How can a protein grip a surface where charged and polar groups, already well served by water, lie among a few hydrophobic side chains? That is the problem posed by this site on a PaaI family thioesterase from Sphingomonadaceae. The binder is a nanobody. All structures and binding outcomes here are computed predictions, with no measurements behind them.

Target sequence: MIRLPPYGEALGIEPIRDEHSRLVLKLPFGNHVSGRPGFLHGGAIAGLLEIAGIMSLYDQLGEDDRPQVKPITVTTDFMRNGFPKMTYAAGIITRSGRRMANVESFAWQDDESKPIAASRMNLLLVRK

Starting nanobody: QVQLQESGGGLVQPGGSLRLSCAASGSDISRFPMGWYRQDPGKGRELVALIKRLNSTEYAGSVKGRFTISRDNAKNTVYLEMSSLKPEDTAVYYCNATRYFRPADVLEFWGQGTQVTVSS

Backbone model:
């Protein structure tokens, strides 16, 4: 069972499944994620993207394989403004080894083919 | 370009067991989440079991504890072990491979289906 981190709860993130059982995170708009008037806060977008990437990795791992995930690098590109509406994000695992994972995440509002932002992550996987 | 071929369906009595197989060609199944879906006439396909790229599994509530999904990457084959079969498990079972590679860019492949009939 994959649970939101406390920061994801604070952002109001809701995990859902799409028609292909892919994990998708929804971020409802509200004052707590507002940036400049009429815009979604870039920090909220970045937080959504990081959580989406990490949760997507956990969603692919078996229930008996729950490493501690430590971000080493997170790079976020802001491509389009976010507006005061629902935002979605999903992760794509590009590589996963025993000790490291490379994950991308994408956020969109109206059109998934035109993301508002994207992140690339190198994640350390600590297994006991 | 990925081709999926199911086998192992048939007629079985309630309480019986079947093993479905899905042989893949054209790509390694290790690159895809692999799943079994089933469909009653006139309804949409419902997820039965899913095994993800890193071995997470998911089951419909109605089959938990009775069905087990597995894969053998060396044989490029996915299995569904079905036990304690019930008449309501009667359906056409489809093998599926679905993966997102980019935003909004999904590759989706389906087999032709194999009939499972549970009847006395």
């Amino acid at each position: 069972m994959i649970r939101l981190p406390p920061y994801g709860e604070a952002l109001g993130i809701e995990p859902i499944r799409d028609e292909h059982s892919r994990l998708v995170l929804k971020l409802p708009f509200g004052n707590h994620v507002s940036g400049r008037p009429g815009f979604l806060h870039g920090g909220a977008i970045a937080g959504l993207l990081e959580i989406a990437g990490i949760m997507s990795l956990y969603d692919q791992l078996g229930e008996d394989d729950r490493p501690q995930v430590k971000p080493i690098t997170v790079t976020t590109d802001f491509m389009r403004n976010g507006f005061p509406k629902m935002t979605y994000a999903a992760g794509i695992i590009t590589r996963s080894g025993r000790r490291m994972a490379n994950v991308e995440s994408f956020a969109w509002q109206d059109d998934e083919s035109k993301p508002i932002a994207a992140s690339r992550m190198n994640l350390l996987l600590v297994r006991k | 370009q990925v081709q999926l071929q199911e086998s192992g369906g048939g007629l079985v009595q309630p309480g019986g067991s079947l093993r479905l197989s899905c042989a893949a060609s054209g790509s390694d199944i290790s690159r895809f989440p692999m799943g079994w879906y089933r469909q009653d006439p006139g309804k949409g396909r419902e997820l039965v079991a899913l095994i993800k790229r890193l071995n997470s599994t998911e089951y419909a509530g109605s089959v938990k504890g009775r069905f087990t999904i597995s894969r053998d990457n060396a044989k490029n084959t996915v299995y569904l072990e079905m036990s304690s079969l019930k008449p309501e498990d009667t359906a056409v079972y489809y093998c599926n491979a679905t993966r997102y590679f980019r935003p909004a860019d999904v590759l989706e492949f389906w087999g032709q289906g194999t009939q499972v009939t549970v009847s006395s």

Numbering runs sequentially along each chain and follows no antibody scheme. Target residues are marked as such; all others are the nanobody's. Each design is built on the baseline, the best design so far.

Ser56 in CDR2 hydrogen-bonds to the backbone of target Asp59 and Gln60, and Glu58 to target Ser21. Would p.Ser56Asn with p.Glu58Gln be expected to raise or lower binding?

Result: Raise it, most likely, and both substitutions enter the baseline. Asn56 keeps the backbone bonds and extends its packing to target Asp59 and Leu61, while Gln58 only grazes target Arg17 and Ser21. The broader packing may help, but neither substitution is tested alone.

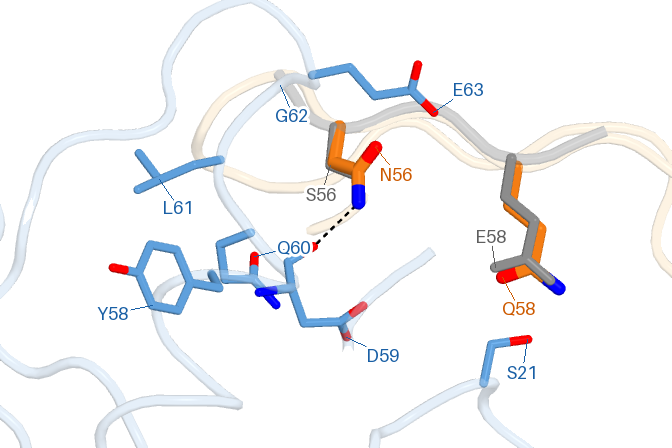
Substitutions p.Ser56Asn and p.Glu58Gln, old side chains gray and new orange, with target Ser21, Asp59 and Gln60 in blue. In every panel, a dashed line is a polar contact in that particular model; some don't hold up in repeat predictions, and the text doesn't count them.

Lys52 forms a salt bridge with target Asp59, contacts target Ser21 and Gln60, and lies near like-charged target Arg17. Glu108 in CDR3 brushes target His20. Good or bad for predicted binding: p.Lys52Arg with p.Glu108Asp?

Result: Very bad, by prediction. No reliable bound arrangement emerges, so contacts cannot explain why this charge-preserving pair fares so poorly.

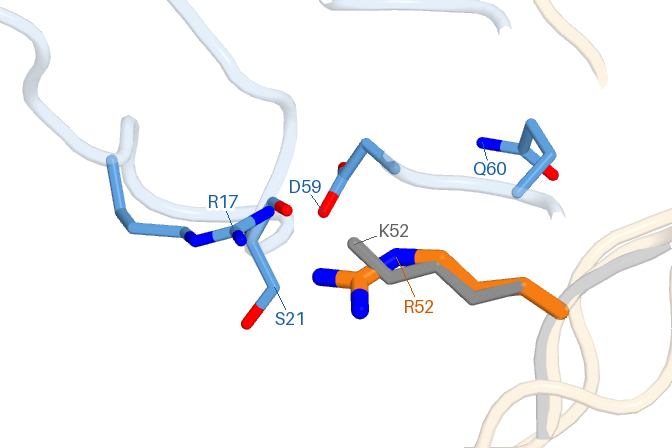
Substitution p.Lys52Arg, overlaid on the baseline pose, with target Arg17 and Asp59.

Asp28 in CDR1 has no lasting target contact, and Glu108 skims target His20. What is the expected outcome of p.Asp28Pro with p.Glu108Asp?

Result: Binding is likely much impaired, and the nanobody's placement becomes uncertain. Proline restricts the backbone and might distort CDR1, though that is conjecture.

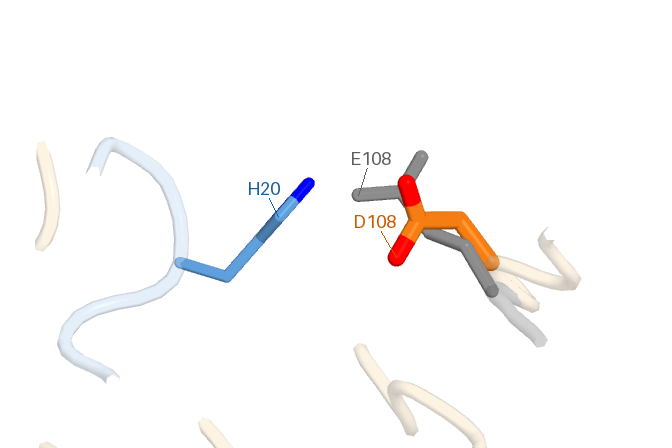
Substitution p.Glu108Asp, overlaid on the baseline pose, with target His20.

Lys52 pairs with target Asp59, while Asn56 lies along target Asp59 to Leu61. How would p.Lys52Arg with p.Asn56Arg change the interaction?

Result: It is predicted to weaken greatly, leaving no dependable pose. Two bulky, positive arginines may crowd the same stretch of target.

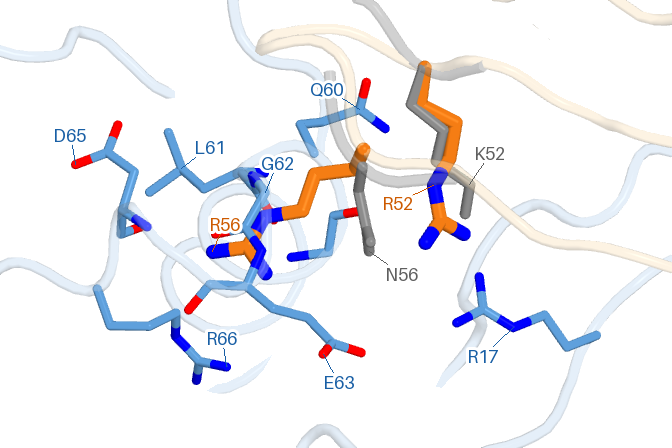
Substitutions p.Lys52Arg and p.Asn56Arg, overlaid on the baseline pose, with target Arg17, Asp59 and Gln60.

Pro33 in CDR1 makes no consistent contact, and Glu108 just reaches target His20. What is the computed verdict on p.Pro33Gln with p.Glu108Asp: tighter, looser or the same?

Result: Much tighter, as modelled, and both are carried forward. Gln33 hydrogen-bonds to the backbone of target His20, Gln58 gains a bond to target Ser21, and Asp108 stays marginal. Since p.Glu108Asp also appears in two poor designs, Gln33 is the likelier contributor, though it is not isolated.

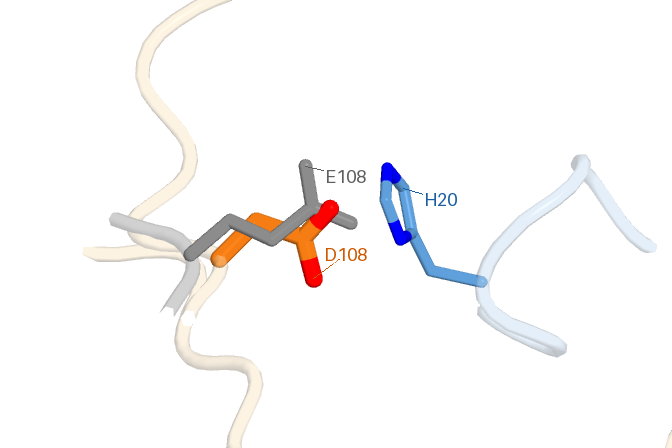
Substitution p.Glu108Asp beside target His20.

Arg53 in CDR2 hydrogen-bonds to target Gln60 and the backbone of target Ile93. Tyr100 in CDR3 bonds to target Asp18 and rests against target His20 and Arg22. Is weaker binding expected from p.Arg53Asn with p.Tyr100Lys?

Result: Yes, weaker binding is predicted. Lys100 gains a salt bridge with target Glu112, but the pair's contacts with target Asp18, His20 and Ile93 disappear. The new charge pair apparently cannot repay those losses.

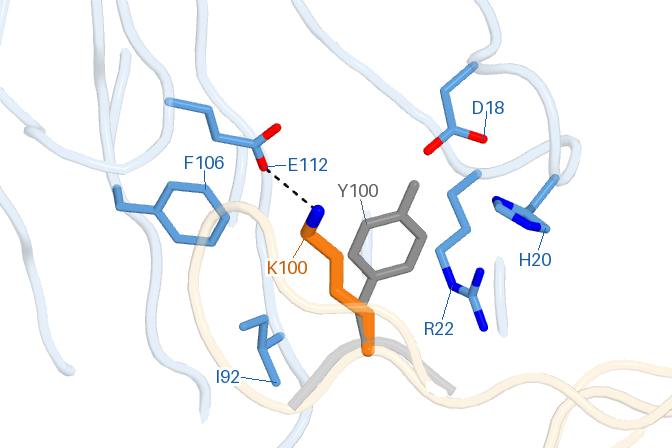
Substitution p.Tyr100Lys among target Asp18, His20, Arg22 and Glu112.

Gln33 bonds to the backbone of target His20. Ala104 in CDR3 touches target Glu112 and Ser113, its backbone bonding to the former. Should p.Gln33His with p.Ala104Asn raise or lower predicted binding?

Result: Lower it sharply, the prediction says. His33 trades its hydrogen bond for packing against target Gln60, and Arg53 loses its bond to that residue. Asn104 keeps alanine's contacts, so suspicion leans toward position 33.

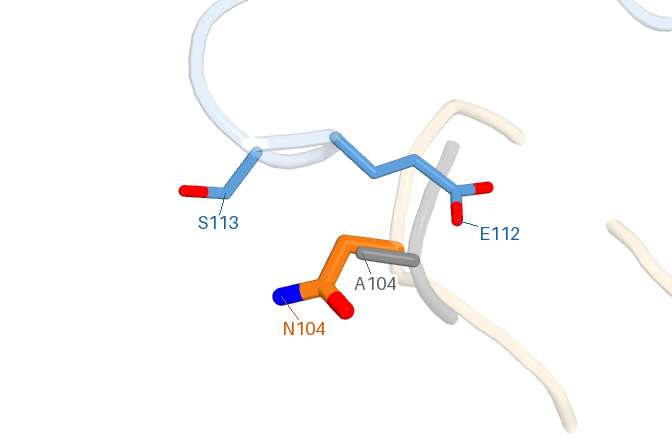
Substitution p.Ala104Asn beside target Glu112 and Ser113.

Leu54 in CDR2 nestles against target Gln60, Leu61 and Ser96, while Tyr100 engages target Asp18, His20 and Arg22. Is p.Leu54Val with p.Tyr100Ser expected to be good or bad for binding?

Result: Predicted to be very bad, with no trustworthy pose. Shrinking both side chains plausibly removes support from two loops at once.

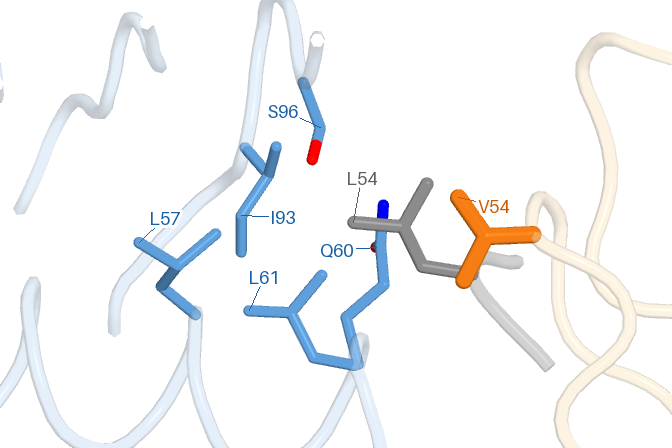
Substitution p.Leu54Val with target Gln60, Leu61 and Ser96.

Arg102 in CDR3 grazes target Ile92, and Ala104 sits against target Glu112 and Ser113. What outcome is expected from p.Arg102Lys with p.Ala104Tyr?

Result: Likely impaired relative to the baseline. Lys102 remains peripheral, Tyr104 loses the backbone bond to target Glu112, and Pro103 parts from target Pro115. The large ring may displace the loop.

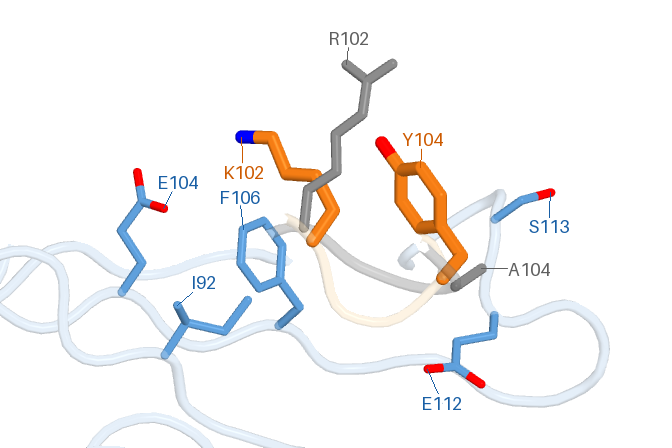
Substitutions p.Arg102Lys and p.Ala104Tyr with target Ile92, Glu112 and Ser113.

Asn55 in CDR2 shares a backbone hydrogen bond with target Gln60, and Gln58 bonds to target Ser21. How would p.Asn55Ser with p.Gln58Leu affect the interaction?

Result: Little change is predicted, and the baseline stays. Ser55 keeps the bond, which uses no side-chain atoms. Leu58 exchanges its hydrogen bond for packing against target Arg17, perhaps an even trade.

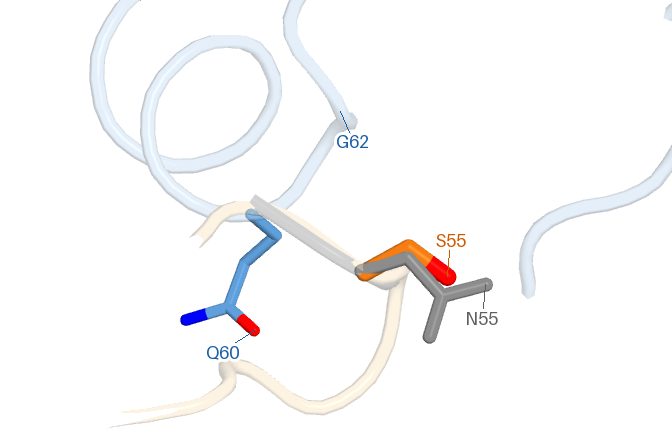
Substitution p.Asn55Ser beside target Gln60 and Gly62.

Lys52 pairs with target Asp59, and Pro103 in CDR3 fits against target Phe106, Glu112 and Pro115. Is predicted binding tighter, looser or the same with p.Lys52Thr and p.Pro103Leu?

Result: Looser, as computed. Thr52 lacks the salt bridge, Leu103 touches only target Ser113 and Pro115, and backbone bonds from Asn55 and Ala104 vanish. New contacts, including a salt bridge from Arg102 to target Glu104, seem insufficient compensation.

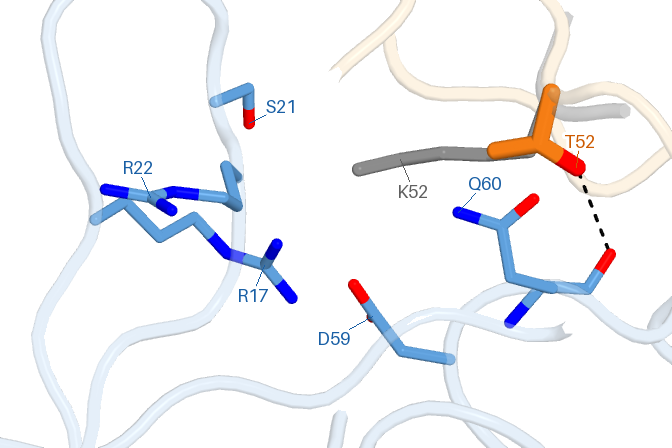
Substitution p.Lys52Thr with target Ser21, Asp59 and Gln60.

Arg53 bonds to target Gln60 and Ile93, while Phe101 in CDR3 skims target Ile92. Is the design with p.Arg53Leu and p.Phe101Ile predicted to bind less well than the baseline?

Result: No, comparable binding is expected, and neither is kept. Leu53 retains its backbone bond to target Gln60 and leans on target Ile93, while Ile101 stays marginal. Hydrophobic contact may replace the lost hydrogen bond.

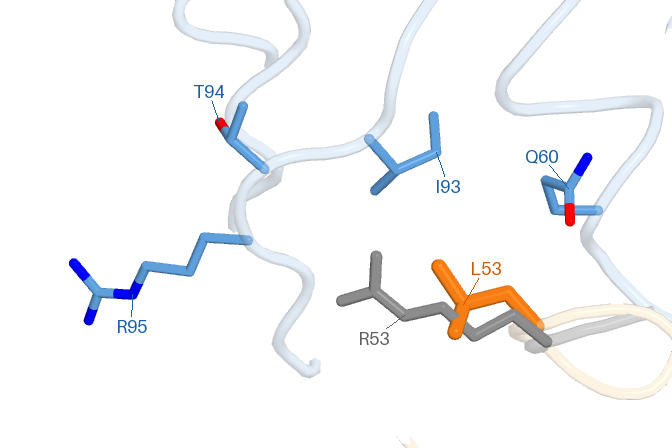
Substitution p.Arg53Leu with target Gln60 and Ile93.

Lys52 and Asn56 both engage target Asp59 and Gln60, and Ala104 meets target Glu112 and Ser113. Would p.Lys52Arg, p.Asn56Ala and p.Ala104Gly together be expected to raise or lower binding?

Result: Neither; predicted binding is about unchanged, so the baseline stands. Arg52 keeps the salt bridge and adds a bond to target Ser21. Ala56 and Gly104 shed side-chain contacts but keep their own backbone bonds. Gains may offset losses, and arginine evidently can fit at 52 in this setting.

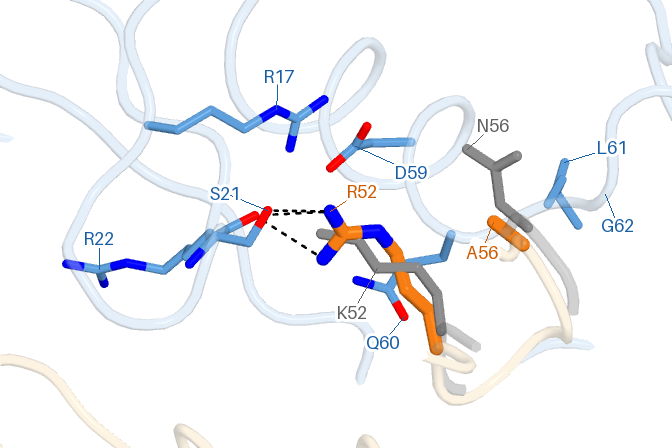
Substitutions p.Lys52Arg and p.Asn56Ala with target Ser21, Asp59 and Gln60.

Lys52 pairs with target Asp59, Leu54 touches target Leu61 and Ser96, and Pro103 meets target Phe106 and Pro115. Good or bad: p.Lys52His, p.Leu54Tyr and p.Pro103Met?

Result: Very bad for predicted binding. Tyr54 adds contacts with target Ile93 and Ser96, but His52 loses the salt bridge, Met103 retains only target Pro115, and backbone bonds at 53, 55 and 104 disappear. Both loops probably sit less well.

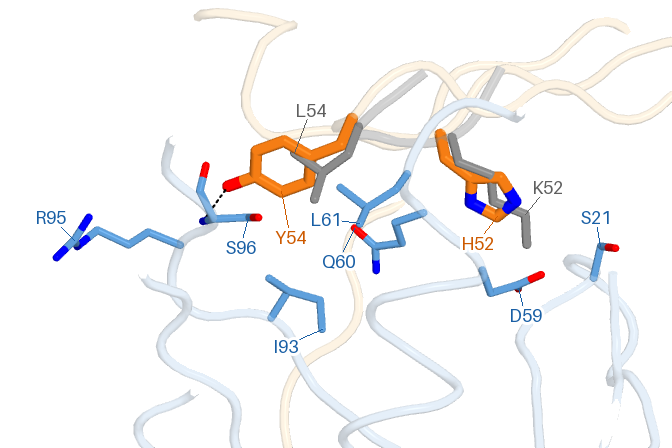
Substitutions p.Lys52His and p.Leu54Tyr with target Asp59, Ile93 and Ser96.

Leu54 and Asn56 both press against target Gln60 and Leu61. What is the expected outcome of p.Leu54Gly with p.Asn56Gly?

Result: Likely severely impaired. Gly54 makes only a backbone bond to target Gln60, and Gly56 hardly reaches the target. Lost packing and a floppier loop are plausible causes.

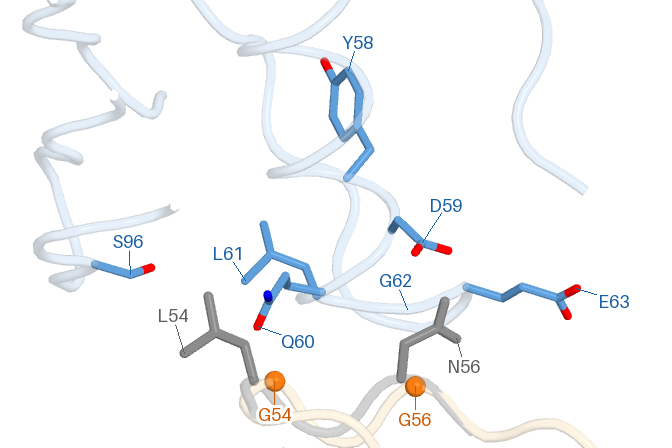
Substitutions p.Leu54Gly and p.Asn56Gly with target Gln60, Leu61 and Ser96.

Asn55 bonds through its backbone to target Gln60, Thr98 in CDR3 rests on target His20, and Ala104 contacts target Glu112 and Ser113. How would p.Asn55Gly, p.Thr98Val and p.Ala104Gly change the interaction?

Result: They are predicted to strengthen it, and all three join the baseline. Both glycines keep their backbone bonds, Val98 still meets target His20, and Lys52 regains packing against target Asp59. These contacts explain little; glycine might ease backbone strain, and valine might be cheaper to bury than threonine.

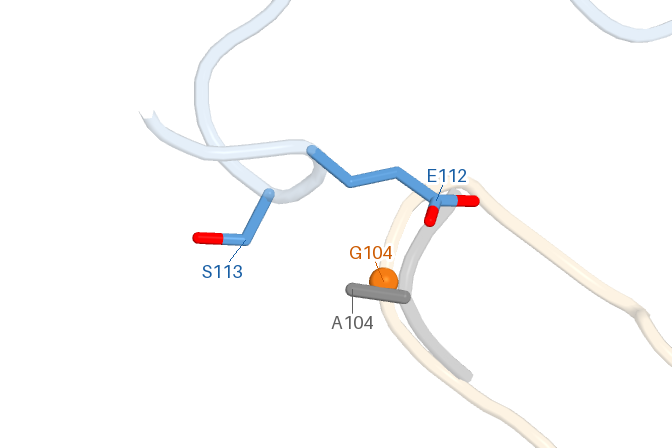
Substitution p.Ala104Gly beside target Glu112 and Ser113.

Tyr100 engages target Asp18, His20 and Arg22, while Val106 in CDR3 brushes target His20. Is predicted binding tighter, looser or the same with p.Tyr100Gly and p.Val106His?

Result: Much looser, as modelled. Gly100 has no stable contact, and His106 bonds to target Glu112 as Gly104 lets go of it. Phe101 picks up target Arg22, but apparently cannot stand in for the tyrosine.

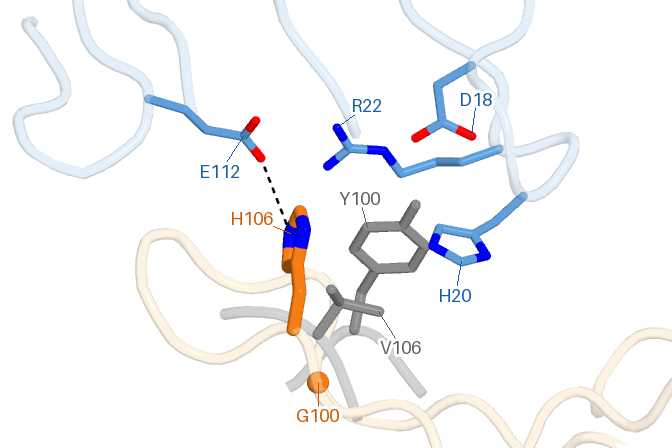
Substitutions p.Tyr100Gly and p.Val106His with target Asp18, His20, Arg22 and Glu112.

Lys52 pairs with target Asp59, and Leu54 lies against target Gln60, Leu61 and Ser96. Is weaker binding predicted for p.Lys52Arg with p.Leu54Gly?

Result: Yes, weaker binding is expected. Arg52 preserves the salt bridge, but Gly54 offers only a backbone bond to target Gln60, and Arg53 loses its own. The missing leucine packing is the likelier cause.

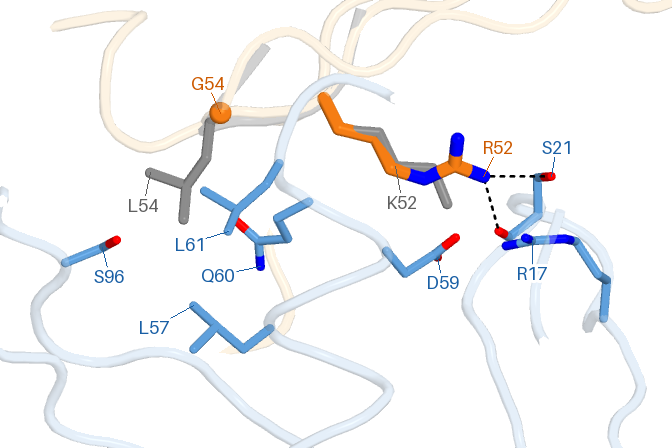
Substitutions p.Lys52Arg and p.Leu54Gly with target Asp59, Gln60, Leu61 and Ser96.

The best design overall carries p.Pro33Gln, p.Asn55Gly, p.Ser56Asn, p.Glu58Gln, p.Thr98Val, p.Ala104Gly and p.Glu108Asp. It is predicted to bind far better than the starting nanobody, with a confidently modelled interface.

Final nanobody: QVQLQESGGGLVQPGGSLRLSCAASGSDISRFQMGWYRQDPGKGRELVALIKRLGNTQYAGSVKGRFTISRDNAKNTVYLEMSSLKPEDTAVYYCNAVRYFRPGDVLDFWGQGTQVTVSS

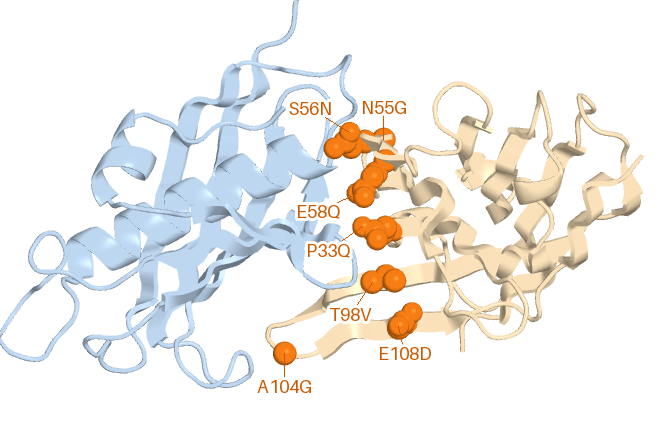
The final complex, target pale blue and nanobody pale orange, with side chains that differ from the start as orange spheres.

The predictions favor a binder that holds target Asp59 to Leu61 with CDR2: lysine at 52 for the salt bridge, leucine at 54 for packing and asparagine at 56 for hydrogen bonds to the target backbone. Around target His20, they favor glutamine at 33 to reach the backbone, compact valine at 98 and tyrosine at 100, which both packs and bonds to target Asp18. Proline at 103 covers target Phe106 and Pro115, while glycine suits 55 and 104, where the backbone does the bonding.

Positions 53, 58 and 101 appear to accept aliphatic replacements. The predictions discourage shrinking 54 or 100, giving up the positive charge at 52, and adding bulk at 103 or 104. Because every design combines substitutions, each of these single-position preferences remains an inference.